User: The target is the TusC homolog from Pseudomonas aeruginosa, with this sequence: MSQSLLIISRQSPWSGPSAREALDIALAGGAFDLPVGMLFLDDGAFQLAPGQHPAHLQQKDLQANLQALPMFGVDDLYVSARSLRERGLAEERLALAVEVLDDQALRDLLQRYDQVITL

The starting design is a 65-residue minibinder: PSYFDRVLDEIRRILEAKGRRPLDERTARKVRAFVELNGGDPDSPAVVRLMSAVLRIFELFILPQ

Folding the sequences together gives this model.
Amino acid sequence: MSQSLLIISRQSPWSGPSAREALDIALAGGAFDLPVGMLFLDDGAFQLAPGQHPAHLQQKDLQANLQALPMFGVDDLYVSARSLRERGLAEERLALAVEVLDDQALRDLLQRYDQVITL
Amino acid sequence: PSYFDRVLDEIRRILEAKGRRPLDERTARKVRAFVELNGGDPDSPAVVRLMSAVLRIFELFILPQ
């Protein structure tokens, strides 16, 4: 009955409002127990930067609110391995528990959702 | 009343008007936990943005009627 939604968050915290908007939609979907997943892609990977990374310092409020995703039941959280590598972000040091996907797994993920939106 | 309280009241009224069950206790607990995460201030910018997104989810074509 419920359609699934994958939210692809592609923007860094400093590229305008899109990172916050993607988070807000994911949390709202989770509040209603909708099947929502979130994929951090491209510059969106910087939202997951560890606490000492400069990106974290510019987005402390955003990262604190990203931690609400599991409490809202949004546990299907993913990040592109290639996006992390290209940005020098280490998988083992990310600020949020996410599943790291190679390009094939990412393609498979996109096929499992009824709707995909990109911010 | 806070924006948080006004939005919850509006959602309850919409659900009643459509003959739907009242807002789920689980949903209410999630939203209250988010307020606490943001210093217990239901008018904080993060809470206001979330509550606005909740209203929009009601109108999305993927939200069950």

What site does it cover?

Model: All structures and binding effects described here come from prediction, not measurement. The binder's second and third helices cover a hydrophobic patch formed by target L27, A28, A31, F32 and F72. Target R20, D24, D33 and N65 make up a polar rim. Each step is compared with the baseline, meaning the best design so far.

User: Can I order A33→Y without worrying about losing binding?

Model: No, predicted binding probably drops, so alanine stays. In the binder's second helix, A33 only grazes target M71, whereas tyrosine rests against M71 and F72. Neighbouring binder F34 trades target N65 and A68 for D24, so the extra bulk may disturb existing packing.

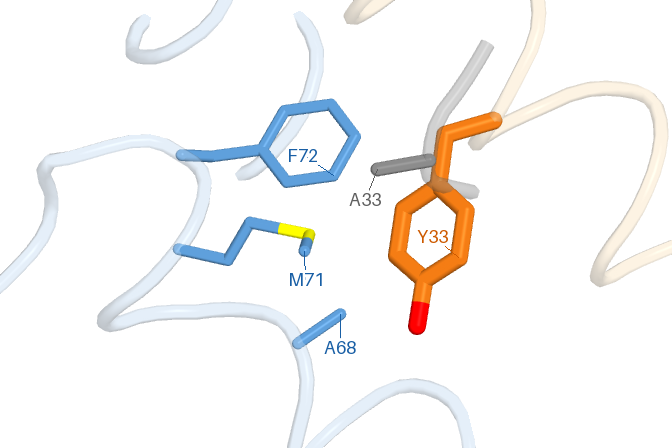
A33→Y near target A68, M71 and F72, with the old side chain gray, the new one orange and target residues blue. The close-ups each come from a single predicted structure, whose polar contacts are dashed; the text goes by what most predictions agree on, which may be fewer bonds.

User: Classify T27→W + K30→W + R49→D as affinity-enhancing, affinity-reducing or neutral.

Model: Probably affinity-reducing in the prediction, so the baseline stands. In helix 2, binder T27 and K30 hydrogen-bond to the target backbone, and K30 forms a salt bridge with target D33. The tryptophans offer only packing, and the pose shifts. In helix 3, binder position 49 swaps one like-charged neighbour, target R20, for another, D24. The lost polar bonds may be the cost, but no replacement is isolated.

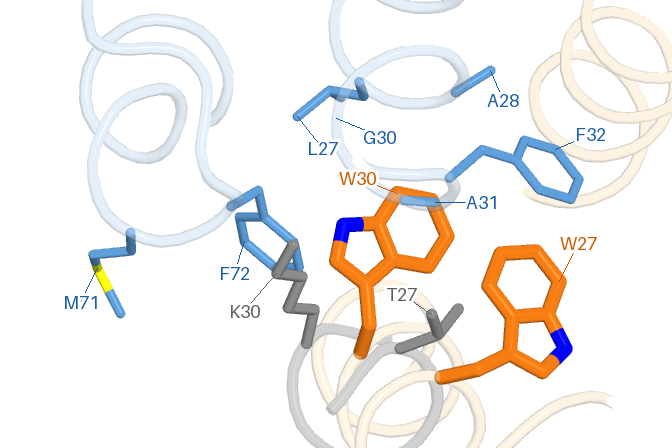
T27→W + K30→W with target L27, A28, A31, F32 and F72.

User: Is K30→M + N38→Y + P64→Y worse at binding than the baseline?

Model: Yes, it is predicted to be far worse and is dropped. Methionine cannot make the polar bonds of binder K30, and the loop asparagine that hydrogen-bonds to target N65 is gone too. Binder P64 has no consistent contact to lose. The variant cannot be placed reliably, so the cause is unresolved.

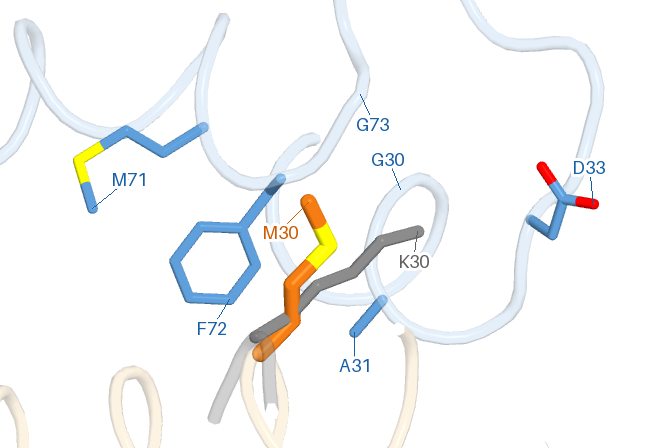
K30→M with target G30, A31, D33 and F72.

User: Can I order R26→H + K30→T + L50→V without losing binding?

Model: Yes, binding is expected to improve, and this becomes the baseline. Both salt bridges to target D33 disappear: binder H26 only brushes it, and T30 simply rests on target F72. In helix 3, V50 meets target D24 instead of L27 and F72, while binder I62 gains target L34. These contacts do not readily explain the gain.

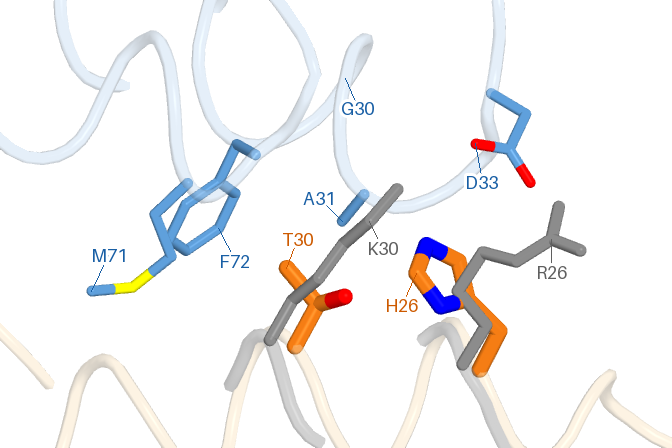
R26→H + K30→T with target G30, A31, D33 and F72.

User: How would you classify H26→R + T30→K + F61→Y?

Model: Strongly affinity-reducing, by prediction, so it is not kept. It restores two positive charges to helix 2 and adds a hydroxyl to binder F61, which lies against target L34 and Q115. No dependable pose emerges to show which change matters.

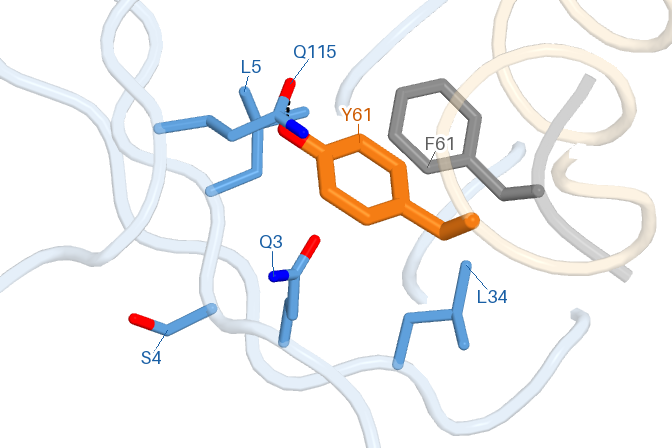
F61→Y with target Q3, L5, L34 and Q115.

User: Is A33→G worse than the baseline?

Model: No, it is predicted to bind better and is carried forward. Like alanine, glycine hardly reaches target M71, so the contacts give no explanation. Given the tyrosine result, minimal bulk may suit this position, even though glycine usually destabilizes helices.

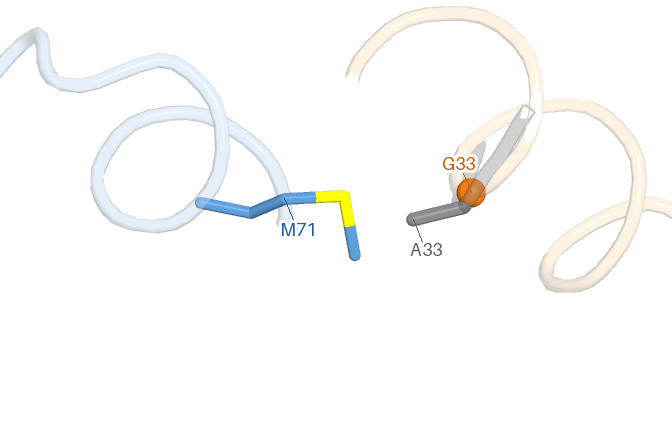
A33→G beside target M71.

User: Can I order V50→K and expect to keep binding?

Model: No, predicted binding falls sharply, and valine stays. Binder V50 touches target D24, which might seem a good partner for lysine, but the variant has no reliable pose. A charge may be hard to bury so close to hydrophobic target L27.

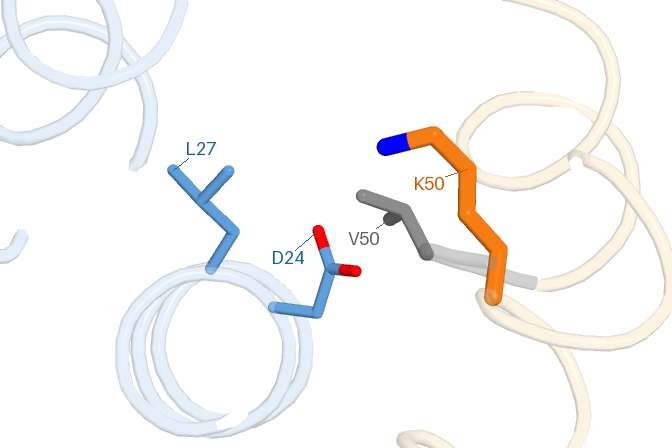
V50→K with target D24 and L27.

User: Classify H26→R on its own.

Model: Strongly affinity-reducing in the model, so histidine stays. Binder H26 scarcely contacts target D33, and with arginine the binding geometry becomes uncertain. Since R26 bridges to that aspartate in the starting design, the penalty probably depends on the surrounding binder residues.

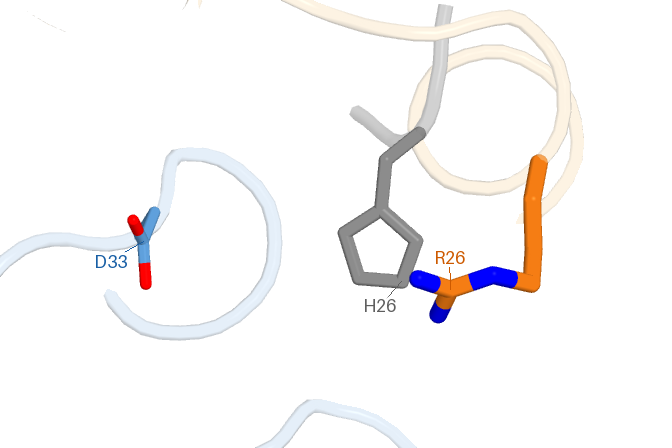
H26→R beside target D33.

User: Is Q65→F worse than the baseline?

Model: Yes, computed binding is far worse, and it is set aside. The binder's last residue only skims target S2, and phenylalanine leaves no trustworthy pose. So faint a contact does not explain so large a loss.

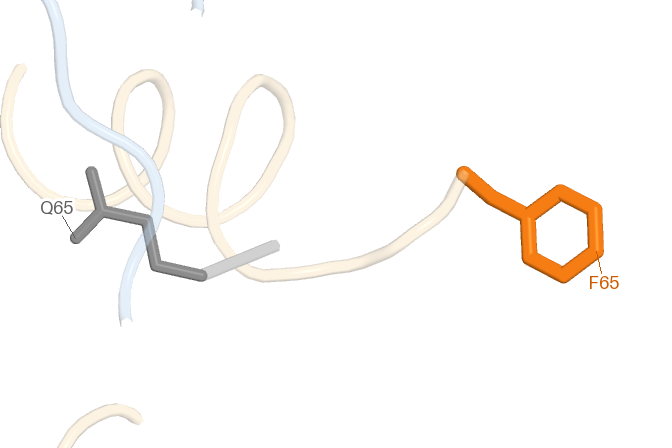
Q65→F, with the old binder laid onto the new pose and no target residue close enough to draw.

User: Can I order T30→K + V50→L without worrying about binding?

Model: Yes, predicted binding improves, and both join H26 and G33 in the baseline. Binder T30 only packs against target A31 and F72; lysine adds back hydrogen bonds to the backbone of target G30 and F72, plus the D33 salt bridge. Leucine reaches target L27 and F72, where valine meets D24. Either restoration could help, through polar anchoring or a better hydrophobic match.

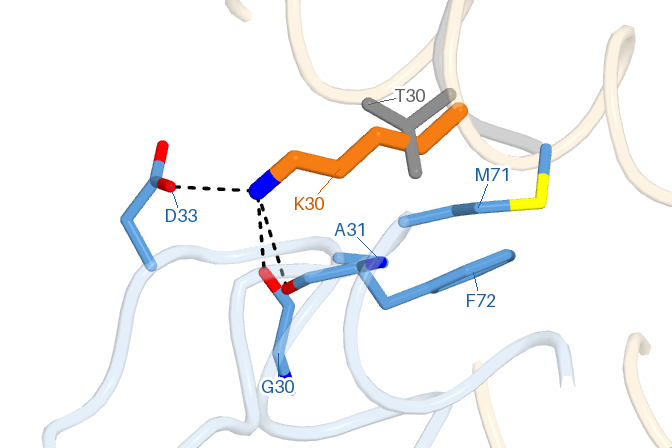
T30→K with target G30, A31, D33 and F72.

User: Which class does V54→Y + Q65→H fall into?

Model: Strongly affinity-reducing, as modelled, and neither is kept. Binder V54, in helix 3, sits against target A28 and F32. Tyrosine also reaches A31, but binder T27 loses its packing with target A31 and F32. The terminal histidine makes no lasting contact. Crowding at position 54 is plausible, though this step cannot separate the two.

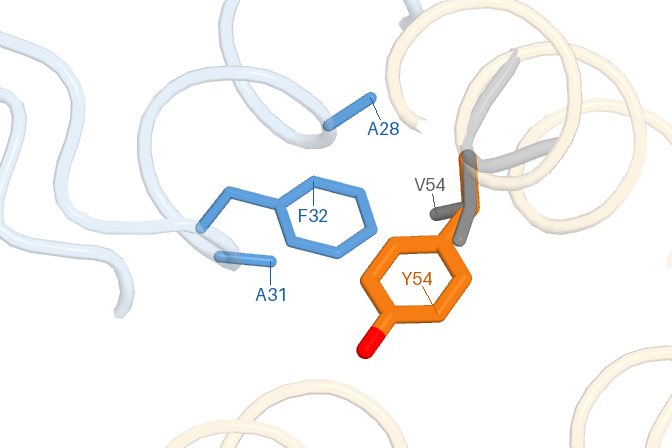
V54→Y with target A28, A31 and F32.

User: Is R49→Q worse than the baseline?

Model: No, predicted binding is about equivalent, so the baseline stands. Binder R49 lies against like-charged target R20, while glutamine only grazes R20 and D24. Relief from repulsion may offset the lost packing.

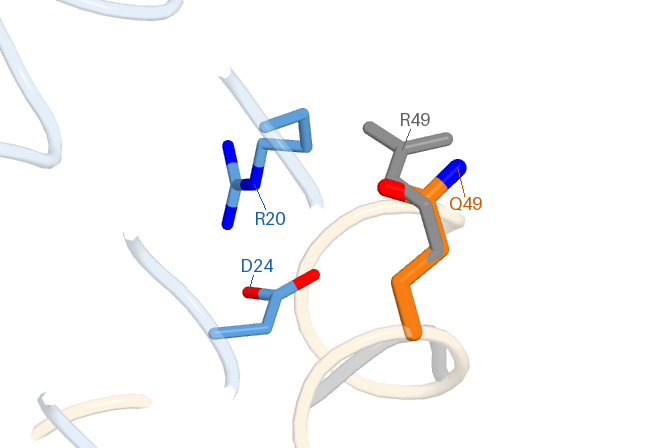
R49→Q with target R20 and D24.

User: Can I safely order Q65→F on the current baseline?

Model: No, binding is expected to drop, so glutamine stays. It grazes target M1 and S2, whereas phenylalanine settles against Q3. Meanwhile, target N65 and A68 pass from binder F34 to L37, suggesting that a terminal contact can disturb distant packing.

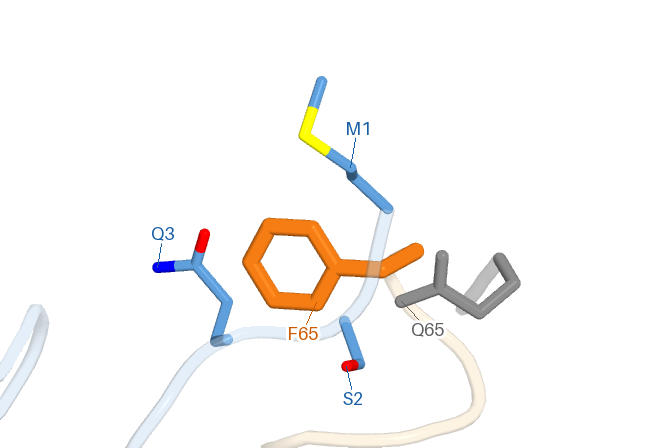
Q65→F with target M1, S2 and Q3.

User: Classify R49→D by itself.

Model: Slightly affinity-enhancing in the prediction, and it enters the baseline. Aspartate removes the like-charge pairing with target R20 and forms a salt bridge with target K60. It also sits near negative target D24, which may limit the gain. Its earlier appearance alongside two tryptophans shows how a group can hide a useful replacement.

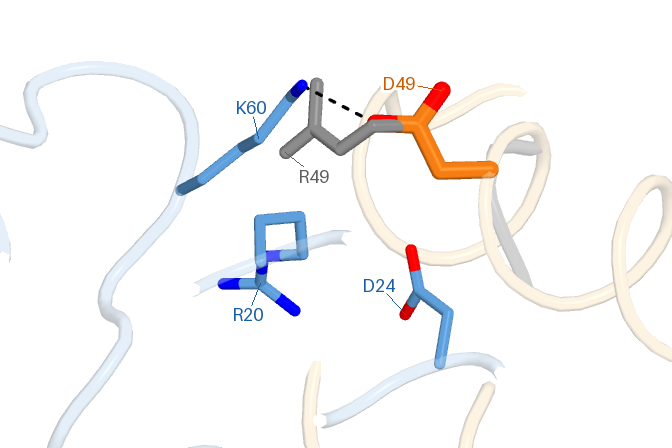
R49→D with target R20, D24 and K60.

User: Is L50→F worse at binding than that?

Model: No, it is computed to be about equal, and leucine stays. Phenylalanine keeps target D24 and L27 but exchanges F72 for A28. Binder A53 and I57 gain target I25, while binder F34 loses target N65, A68 and F72. The gains and losses may cancel.

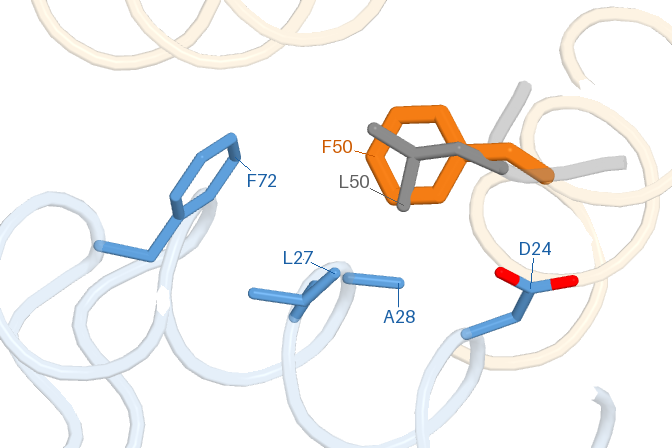
L50→F with target D24, L27, A28 and F72.

User: Can I order I57→F without losing binding?

Model: Yes, predicted binding holds steady, though the baseline keeps isoleucine. From helix 3, binder I57 touches target A28 and F32, and the ring adds L5, I25, G29 and L34. Binder F61 loses target L34 and Q115, so the two rings may compete for space.

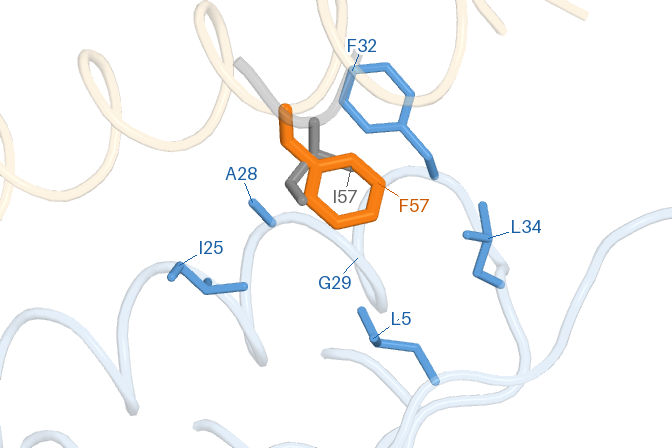
I57→F with target L5, I25, A28, G29, F32 and L34.

User: How would you classify V54→W?

Model: Strongly affinity-reducing, by prediction, so valine stays. Tryptophan adds target A31 to valine's A28 and F32, but binder K30 loses its packing with target A31, and binder T27 and I57 lose target F32. As with tyrosine, a large ring seems to displace its neighbours.

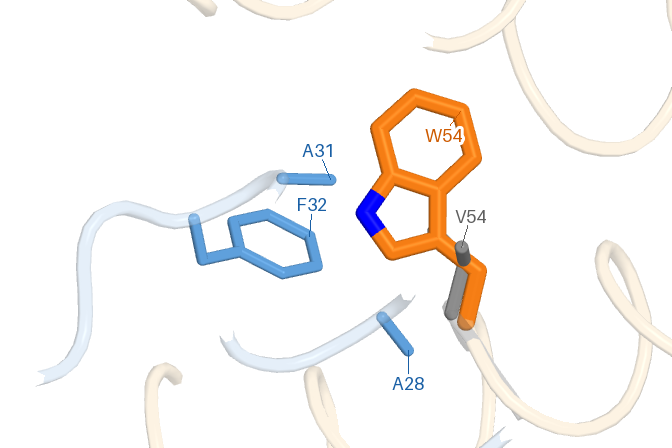
V54→W with target A28, A31 and F32.

User: Is E16→V + H26→R + F61→Y worse than the baseline?

Model: No, modelled binding is about the same, and the baseline is unchanged. Binder position 16, in helix 1, has no regular target contact either way. R26 gains a salt bridge to target D33, and Y61 hydrogen-bonds to target Q115 but leaves L5. The new polar bonds bring no clear net benefit, though arginine is tolerated in this setting.

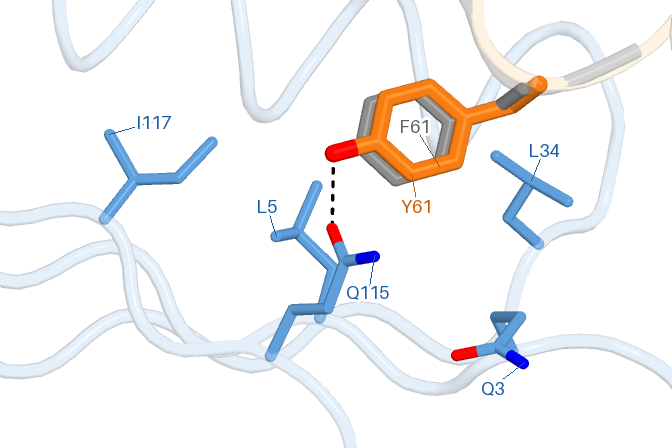
F61→Y with target Q3, L5, L34, Q115 and I117.

User: Can I order I62→V without worrying about binding?

Model: Yes, binding is expected to hold, with no gain to carry forward. Binder I62, late in helix 3, touches target F32 and L34. The shorter valine keeps only F32, suggesting that the second contact is dispensable.

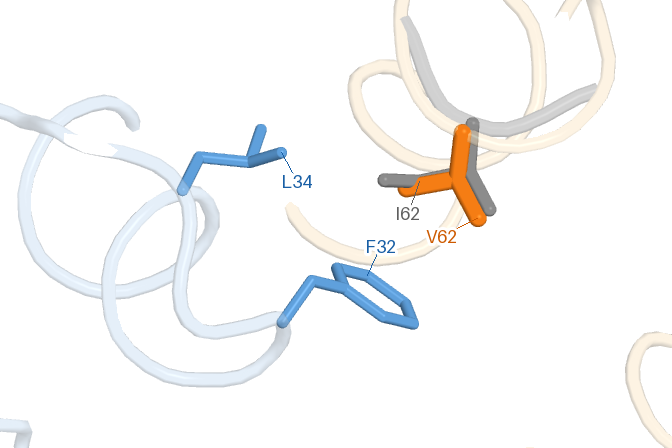
I62→V with target F32 and L34.

User: Which design is best overall?

Model: The one carrying R26→H + A33→G + R49→D, which has a confidently modelled interface and is predicted to bind far better than the start: PSYFDRVLDEIRRILEAKGRRPLDEHTARKVRGFVELNGGDPDSPAVVDLMSAVLRIFELFILPQ

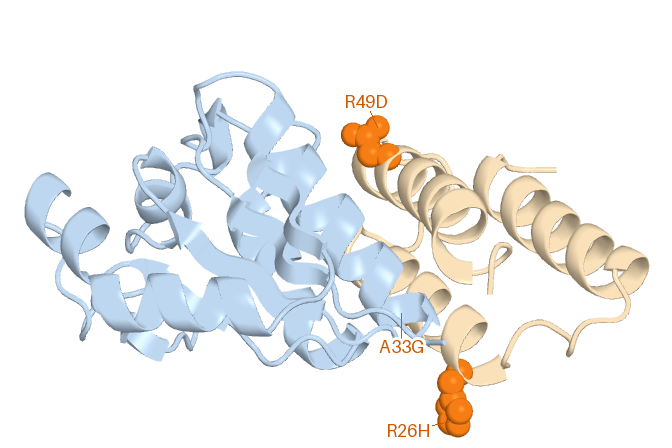
The whole final complex, with the target pale blue, the binder pale orange and side chains that differ from the start as orange spheres.

User: What does this target want from a binder?

Model: The predictions favor a hydrophobic face, with binder F34 and L50 over target L27 and F72, binder V54, I57, F58 and I62 around target F32, and binder F61 against target L5 and L34. At the rim, they favor keeping binder T27 and K30 for backbone hydrogen bonds, with K30 also pairing with target D33 and binder N38 bonding to target N65. Aspartate at binder position 49, within reach of target K60, adds a little. Glycine is preferred at binder position 33, and histidine is the safer choice at 26, where arginine depends on context.

On the binder, the predictions argue against large rings at 54 and probably 33, lysine at 50, and phenylalanine at 65. Phenylalanine at 50 or 57 is tolerated without benefit, so judge any added contact by what its neighbours give up.